# Fitting a nanobody to a helical face of a DUF3572 protein

A surface that mixes greasy and charged groups poses an awkward problem: a binder must cover the hydrophobic side chains without stranding their polar neighbours away from water. This site, on a DUF3572 domain-containing protein from Rhizobiaceae, set methionine, valine and aromatic rings among glutamates and a glutamine.

Target sequence: MKNRDIPADAEATAVAVLGWLANEPEMLSRFLALSGVQPTQLRRAVGDPAFLAGMLEFLMQHEPTLMEFCTATDTKPETVVEAYHRYAGPSFDSADF

Starting nanobody: EVQLLESGGGLVQPGGSLRLSCAASGFTFSDYGMSWVRQAPGKGPEWVSAITGSSIYIDYADSVKGRFTISRDNSKNTLYLQMNSLRAEDTAVYYCAKNFFRRHGGFEYRGQGTLVTVSS

In silico complex, binder last:
Amino acid sequence: MKNRDIPADAEATAVAVLGWLANEPEMLSRFLALSGVQPTQLRRAVGDPAFLAGMLEFLMQHEPTLMEFCTATDTKPETVVEAYHRYAGPSFDSADF
Amino acid sequence: EVQLLESGGGLVQPGGSLRLSCAASGFTFSDYGMSWVRQAPGKGPEWVSAITGSSIYIDYADSVKGRFTISRDNSKNTLYLQMNSLRAEDTAVYYCAKNFFRRHGGFEYRGQGTLVTVSS
Repeated sequence: MKNRDIPADAEATAVAVLGWLANEPEMLSRFLALSGVQPTQLRRAVGDPAFLAGMLEFLMQHEPTLMEFCTATDTKPETVVEAYHRYAGPSFDSADF
Repeated sequence: EVQLLESGGGLVQPGGSLRLSCAASGFTFSDYGMSWVRQAPGKGPEWVSAITGSSIYIDYADSVKGRFTISRDNSKNTLYLQMNSLRAEDTAVYYCAKNFFRRHGGFEYRGQGTLVTVSS
């Protein structure tokens, strides 16, 4: 079940990841290419919870990337995992691959 | 070059068990999360389970929770899926995929799959 205590801290984590990626241009480019999102579409994409779920997933799928973010922002990996739980609940595209 | 090889599929009766394995090479296995995805005949792919590189997060589709267990042995570059209490609707080709995902993006790095048939 998607959570009941959404989502100010999960949203804060997603915003922190966005801010961190904005200062990591090569990594941001890789994520956008993987997501099929053009740089000119980014402003629109950040309003989409599915895009934010994909962003958190991008961090979680590669441990060194996740740790780099966590070190740079003094964030625990468990905090990122919890934010992902909030965004990736059963209501986001989980049935359609 | 990334290579994933699934094995352990077969024919089993309802209520039975199987353990799937996925041998990985061509990348630093422990750096990446991994997923199991299945595709039933005539259907699109369905995400089954995912596990992060250090196993700090594991997730399952609702349809398999309590029956399937994902695990990995990073020293052997191997991903596993223990499937218990199998049902006819679990019949599918099972793929392991590089990358933890529930959305998209990771399925392109998959093996050729292993067939699981659950039938009387």

Residues are numbered sequentially along each chain, not by an antibody scheme. All structures and outcomes here were computed, with a prediction rather than an experiment deciding each comparison. In every round, a script made mutations in the running best nanobody.

## CDR1, CDR2 and the reach of CDR3

Round 1 combined D31F and F100T. The binder's Asp31 made a backbone hydrogen bond with target Glu63 and rested on Pro64, while its Phe100 lay across target Glu57, Met60 and Gln61. For this variant, predicted binding deteriorated sharply. No reliable pose emerged. Losing the ring at 100 plausibly removed an anchor, though added bulk at 31 could also have been responsible.

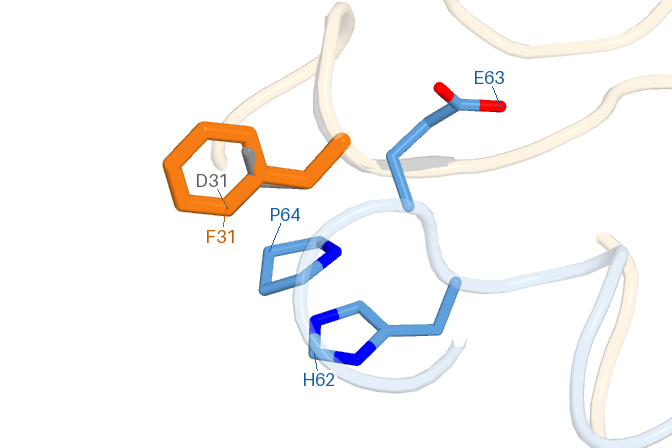
D31F laid onto the earlier pose, with the old side chain gray, the new one orange, and target His62, Glu63 and Pro64 blue. Dashes in these pictures mark polar contacts in a single prediction; some don't hold up in repeat predictions, and the text doesn't count them.

Round 2 tried I56D and Y57F in CDR2. Binder Ile56 grazed target Leu66, Pro77 and Val81, and binder Tyr57 sat against target Met60, Val81 and Tyr84. The model suggested that the pair left affinity far lower than before, and it could not place the nanobody with confidence. A carboxylate beside that hydrophobic patch seemed the likelier problem, although the lost hydroxyl was not tested separately.

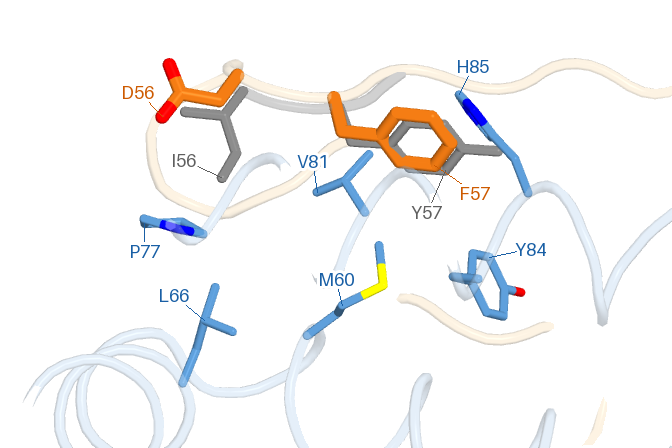
Y57F and I56D laid onto the earlier pose, near target Met60, Leu66, Val81 and Tyr84.

Round 3 paired Y32W with H104N. Binder Tyr32 leaned on target His62, and binder His104 on target Ser35. These mutations seemed to help predicted binding, and both entered the running best. Trp32 reached target Gln61 as well as His62, whereas Asn104 only brushed target Leu34 and Ser35. The broader indole offered a reasonable explanation, but either mutation might have contributed.

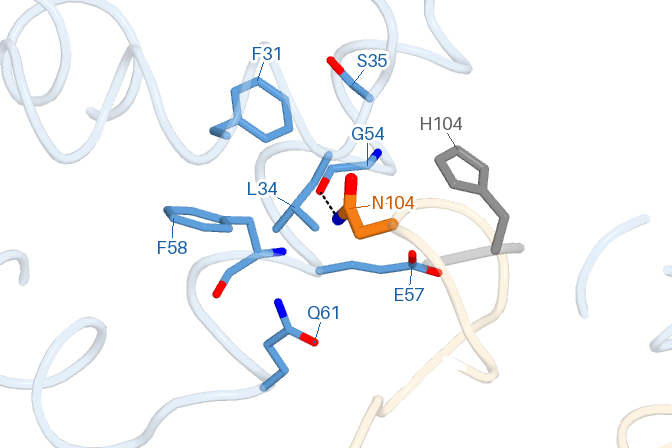
H104N, with the old binder laid onto the new pose, near target Leu34, Ser35 and Phe58.

## Along the target's Gln61 and Glu63

Round 4 introduced G33N and R102L. Binder Gly33 was hydrogen-bonded to target Gln61, main chain to main chain, and binder Arg102 now only skimmed target Phe92. Binding was predicted to deteriorate greatly, and the pose became uncertain. Backbones that close may leave little room for a side chain at 33; removing a positive charge near an acidic surface may also have cost something.

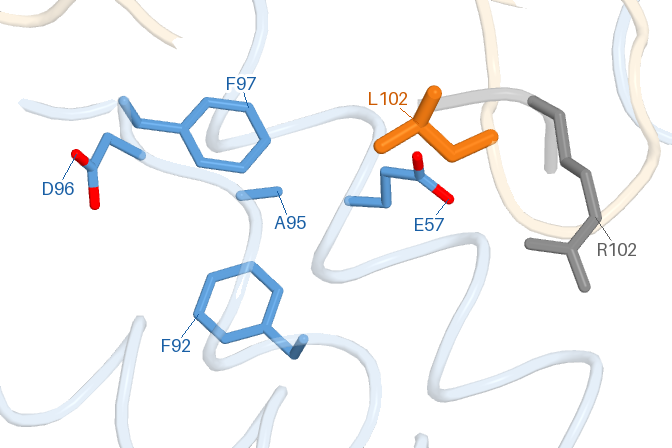
R102L with target Glu57, Phe92, Asp96 and Phe97.

Round 5 made D31Y and N99H. Binder Asp31 still bonded to target Glu63 and touched Pro64, while binder Asn99 had marginal contact with target Gln61. Modelled affinity ended up far below that of the running best. There was no dependable complex to inspect, but both replacements were larger, so crowding along this stretch was a possible cause.

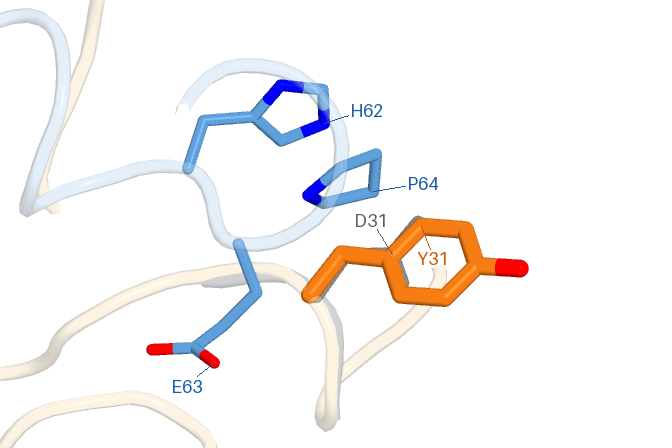
D31Y laid onto the earlier pose beside target His62, Glu63 and Pro64.

## The CDR3 tip and the CDR2 flank

Round 6 tested R102G and R103G. Binder Arg102 lightly touched target Phe92, and binder Arg103 lay against target Gly54 and Phe92. The change appeared to hurt computed binding, and no clear pose was found. Adjacent glycines would remove both charge and contact surface while loosening the loop, any of which could have mattered.

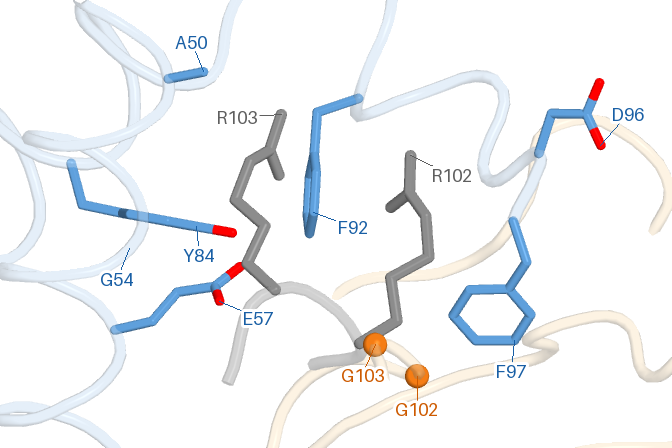
R102G and R103G laid onto the earlier pose, near target Gly54, Glu57 and Phe92.

Round 7 brought W32S and I56W. Binder Trp32 covered target Gln61 and His62, and binder Ile56 rested on target Val81. For this variant, predicted binding weakened. Trp56 hydrogen-bonded to target Glu63 and met Met67, Pro77 and Glu78, but Ser32 scarcely reached target Gln61.

The nanobody also moved. Its Phe101 gained target Met60, while its Tyr57 lost target Met60 and Tyr84 and its Phe100 lost target Gln61. The new contacts apparently did not repay those given up.

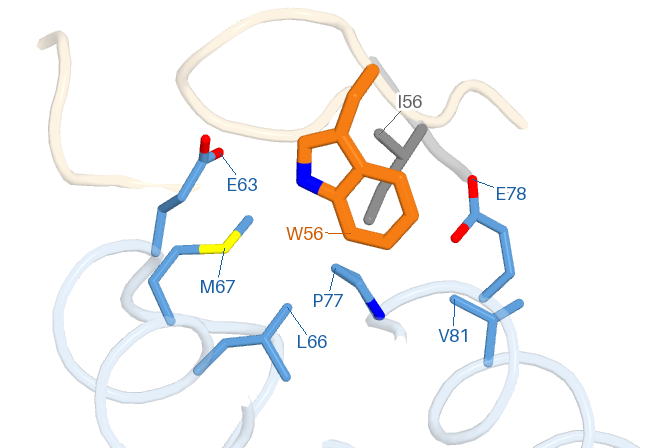
I56W among target Glu63, Met67, Pro77, Glu78 and Val81.

Round 8 combined G53D and F101S. Binder Gly53 sat just within reach of target Glu63, and binder Phe101 pressed on target Glu57. The model put affinity much lower than before and gave no trustworthy pose. An aspartate near that Glu63 could have caused repulsion or crowding, with the lost ring as a possible further cost.

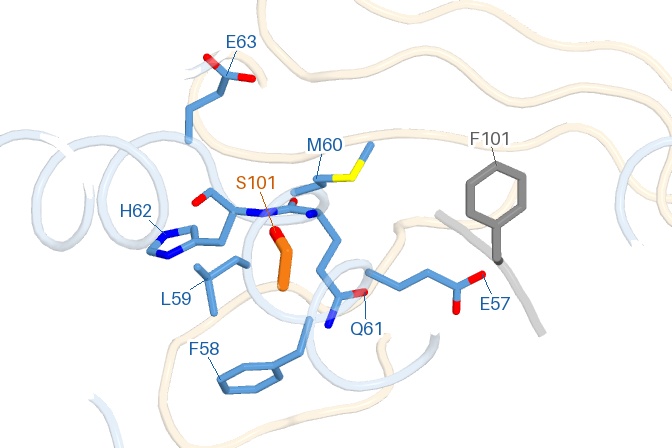
F101S laid onto the earlier pose, near target Glu57, Met60 and Gln61.

Round 9 tried D31S and F101R, replacing the aspartate beside target Glu63 and Pro64 and the ring on target Glu57. The pair seemed not to matter for predicted binding and was not kept. Ser31 preserved both contacts, as one might expect when the hydrogen bond belongs to the backbone. Arg101 still lay on target Glu57 and added a hydrogen bond to the backbone of target Phe92, without evident net benefit.

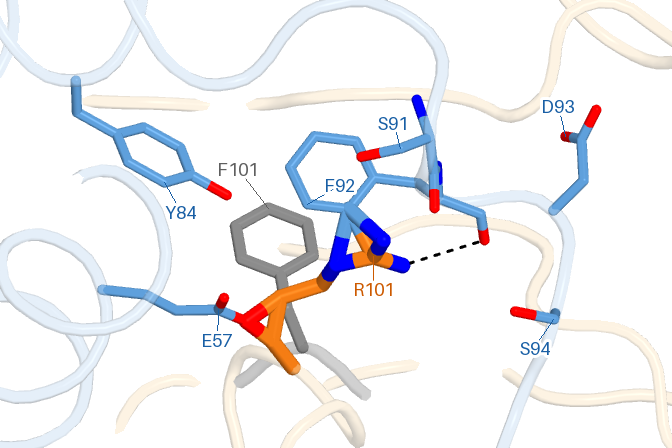
F101R with target Glu57, Tyr84, Phe92 and Asp93.

## The sides of CDR3 and the CDR2 turn

Round 10 paired N99G with G105V. Binder Asn99 grazed target Gln61, and binder Gly105 had no consistent partner. Predicted binding improved, and this variant became the running best. Gly99 still only grazed that glutamine and Val105 made no lasting contact, but binder Phe100 gained target Tyr84. Contacts at the mutated positions did not explain the gain; relocating a glycine may have let the loop settle differently.

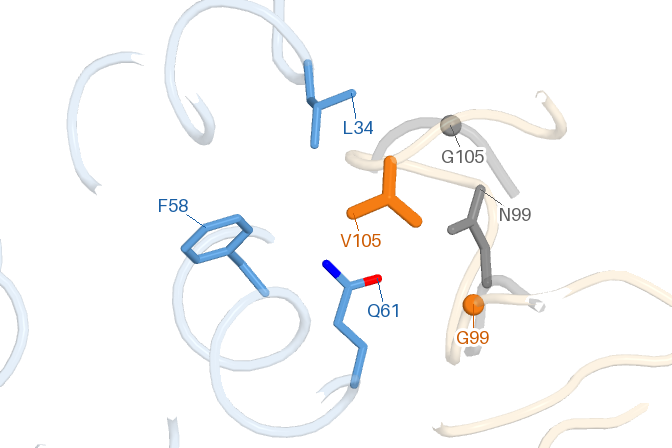
G105V and N99G with target Leu34, Phe58 and Gln61.

Round 11 made T52I and V105E. Binder Thr52 lightly touched target Met60 and Glu63, while binder Val105 had no stable contact. The model suggested that affinity was lower than before. Ile52 kept the same faint contacts and Glu105 found no partner, although the pose shifted and brought binder Phe100 against target Glu57. The contacts gave no clear cause, leaving extra bulk at 52 or negative charge near an acidic target as guesses.

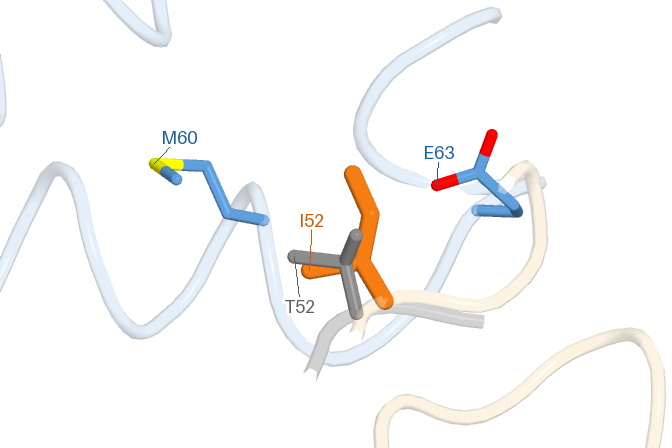
T52I beside target Met60 and Glu63.

Round 12 returned to G53D, this time with R103N. Binder Gly53 bordered target Glu63, and binder Arg103 lay on target Phe92. These mutations appeared to hurt computed binding badly, leaving no credible pose. A second large loss involving Asp53 strengthened the suspicion against it, though shortening and neutralizing the arginine could have contributed.

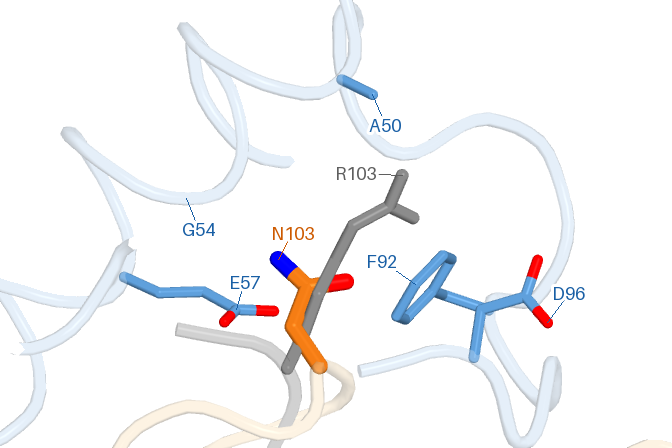
R103N laid onto the earlier pose, near target Gly54, Glu57 and Phe92.

Round 13 introduced D31R and F101Y. Binder Asp31 held its place at target Glu63 and Pro64, as did binder Phe101 at target Glu57. Binding was predicted to fall steeply, and the docking was uncertain. Arginine, phenylalanine and tyrosine at 31 had all accompanied large losses while serine was tolerated, suggesting a size limit. The new hydroxyl at 101 could not be cleared of blame, however.

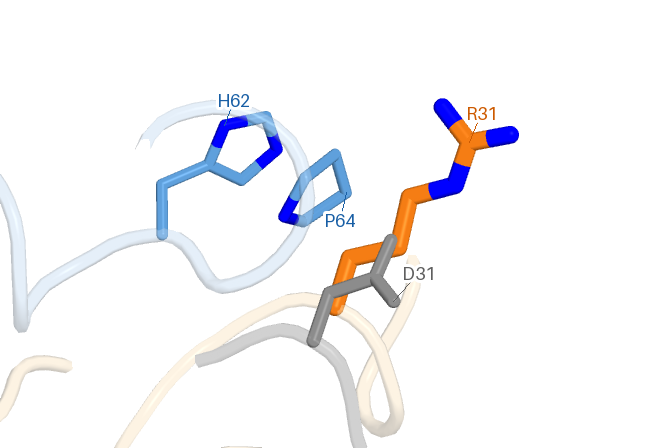
D31R beside target His62 and Pro64.

Round 14 tested T52S and F101L. Binder Thr52 skimmed target Met60 and Glu63, and binder Phe101 leaned on target Glu57. Modelled affinity came out higher than before, and both mutations were carried forward. Ser52 kept the same light contacts, and Leu101 merely brushed target Glu57 and Gln61.

The pose shifted, though. Binder Tyr57 gained target His85, while binder Phe100 met target Glu57 and made a backbone hydrogen bond to target Gln61. Trimming one or both side chains may have allowed their neighbours to seat more closely.

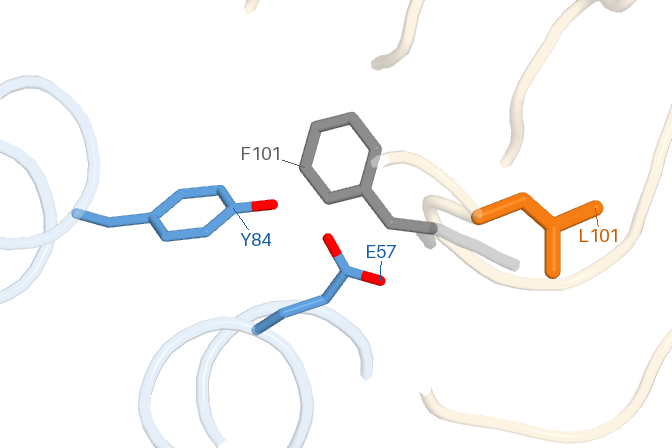
F101L with target Glu57 and Tyr84.

## Around the target's Glu57 and Glu63

Round 15 combined R103K and V105I. Binder Arg103 now lay along target Ala53, Gly54, Glu57, Ala88 and Phe92, its backbone bonded to that Glu57. Binder Val105 now nestled against target Phe31, Gly54 and Phe58, with a backbone bond to target Gln61. The mutations seemed to make no real difference to predicted binding, so the running best stood.

Both hydrogen bonds survived. Lys103 lost only target Phe92, and Ile105 exchanged target Phe31 for Ser35. Preserving a long cation and a branched hydrophobe was apparently enough.

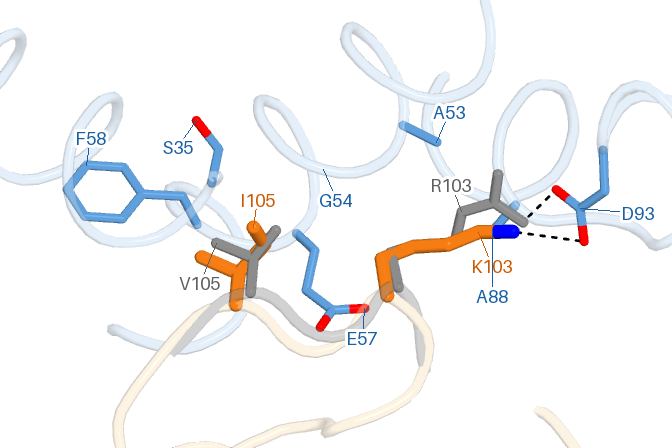
R103K and V105I among target Ser35, Ala53, Gly54, Glu57, Phe58 and Ala88.

Round 16 tried R102Y and V105S. Binder Arg102 rested on target Ala88 and Phe92, hydrogen-bonding to that alanine's backbone and, through its own backbone, to target Glu57. Binder Val105 contacted target Phe31, Gly54, Phe58 and Gln61. For this variant, predicted binding declined.

Tyr102 kept the backbone bond and lay against target Glu57, Tyr84 and Ala88, but lost the bond to the alanine. Ser105 had no persistent contact. Binder Val37 and Pro45 picked up target Phe97, and binder Asn104 bonded to the backbone of target Gly54, yet these additions probably could not replace the valine's packing and the arginine's interactions.

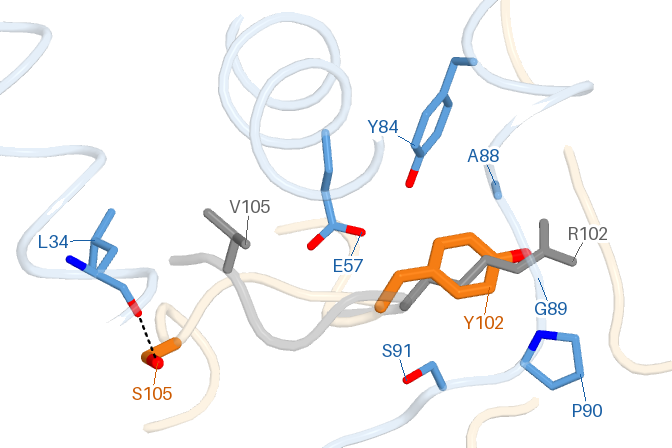
R102Y and V105S with target Leu34, Glu57, Tyr84 and Ala88.

Round 17 made G53N and S54G. Binder Gly53 just touched target Glu63, to which binder Ser54 was hydrogen-bonded. The model suggested a large drop in affinity and offered no reliable pose. Even a neutral replacement for Gly53 had now accompanied a loss, pointing to limited space or a turn that needs glycine, although removing the serine hydroxyl could equally explain this round.

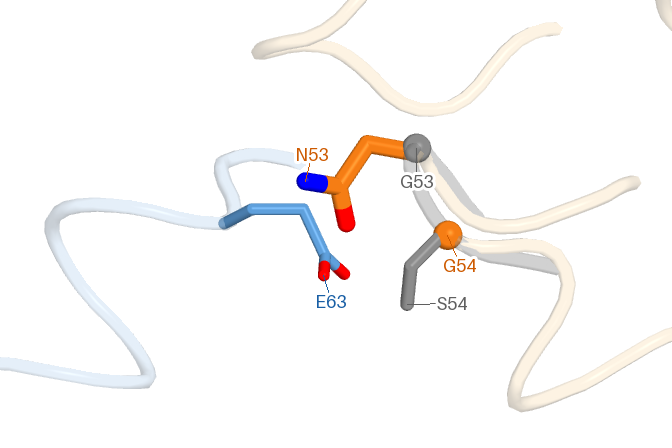
G53N and S54G laid onto the earlier pose beside target Glu63.

## The whole interface

The overall best was the design from round 14, carrying Y32W, T52S, N99G, F101L, H104N and G105V. Its predicted binding was far better than that of the starting nanobody, and its interface was modelled with confidence.

Final sequence: EVQLLESGGGLVQPGGSLRLSCAASGFTFSDWGMSWVRQAPGKGPEWVSAISGSSIYIDYADSVKGRFTISRDNSKNTLYLQMNSLRAEDTAVYYCAKGFLRRNVGFEYRGQGTLVTVSS

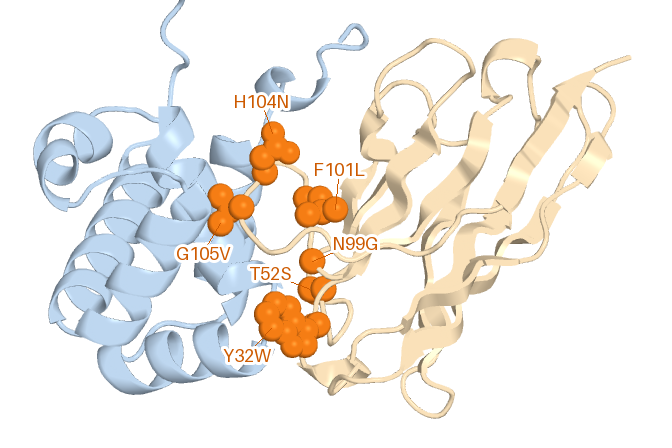
The final complex, with the target pale blue, the binder pale orange, and side chains that differ from the start as orange spheres.

Because mutations always came in pairs, preferences at single positions remained inferences. In CDR1, the predictions favored backbone pairing with target Gln61 and Glu63, using a small residue at 31, a broad aromatic at 32 and glycine at 33. In CDR2 they favored a compact Ser52 and Gly53, a Ser54 hydroxyl for target Glu63, and hydrophobic Ile56 and aromatic Tyr57 over the target patch of Met60, Val81, Tyr84 and His85.

In CDR3 they favored glycine at 99, a ring at 100, long positive side chains at 102 and 103 with their backbones bonded to target Glu57, and valine or isoleucine at 105 against target Phe58. Binder positions 101 and 104 contributed little direct contact in the end. The changes to avoid, on these predictions, were bulk at 31, 52 or 99, any side chain at 33 or 53, acids at 56 or 105, and stripping away the rings at 32 and 100 or the positive charges at the CDR3 tip.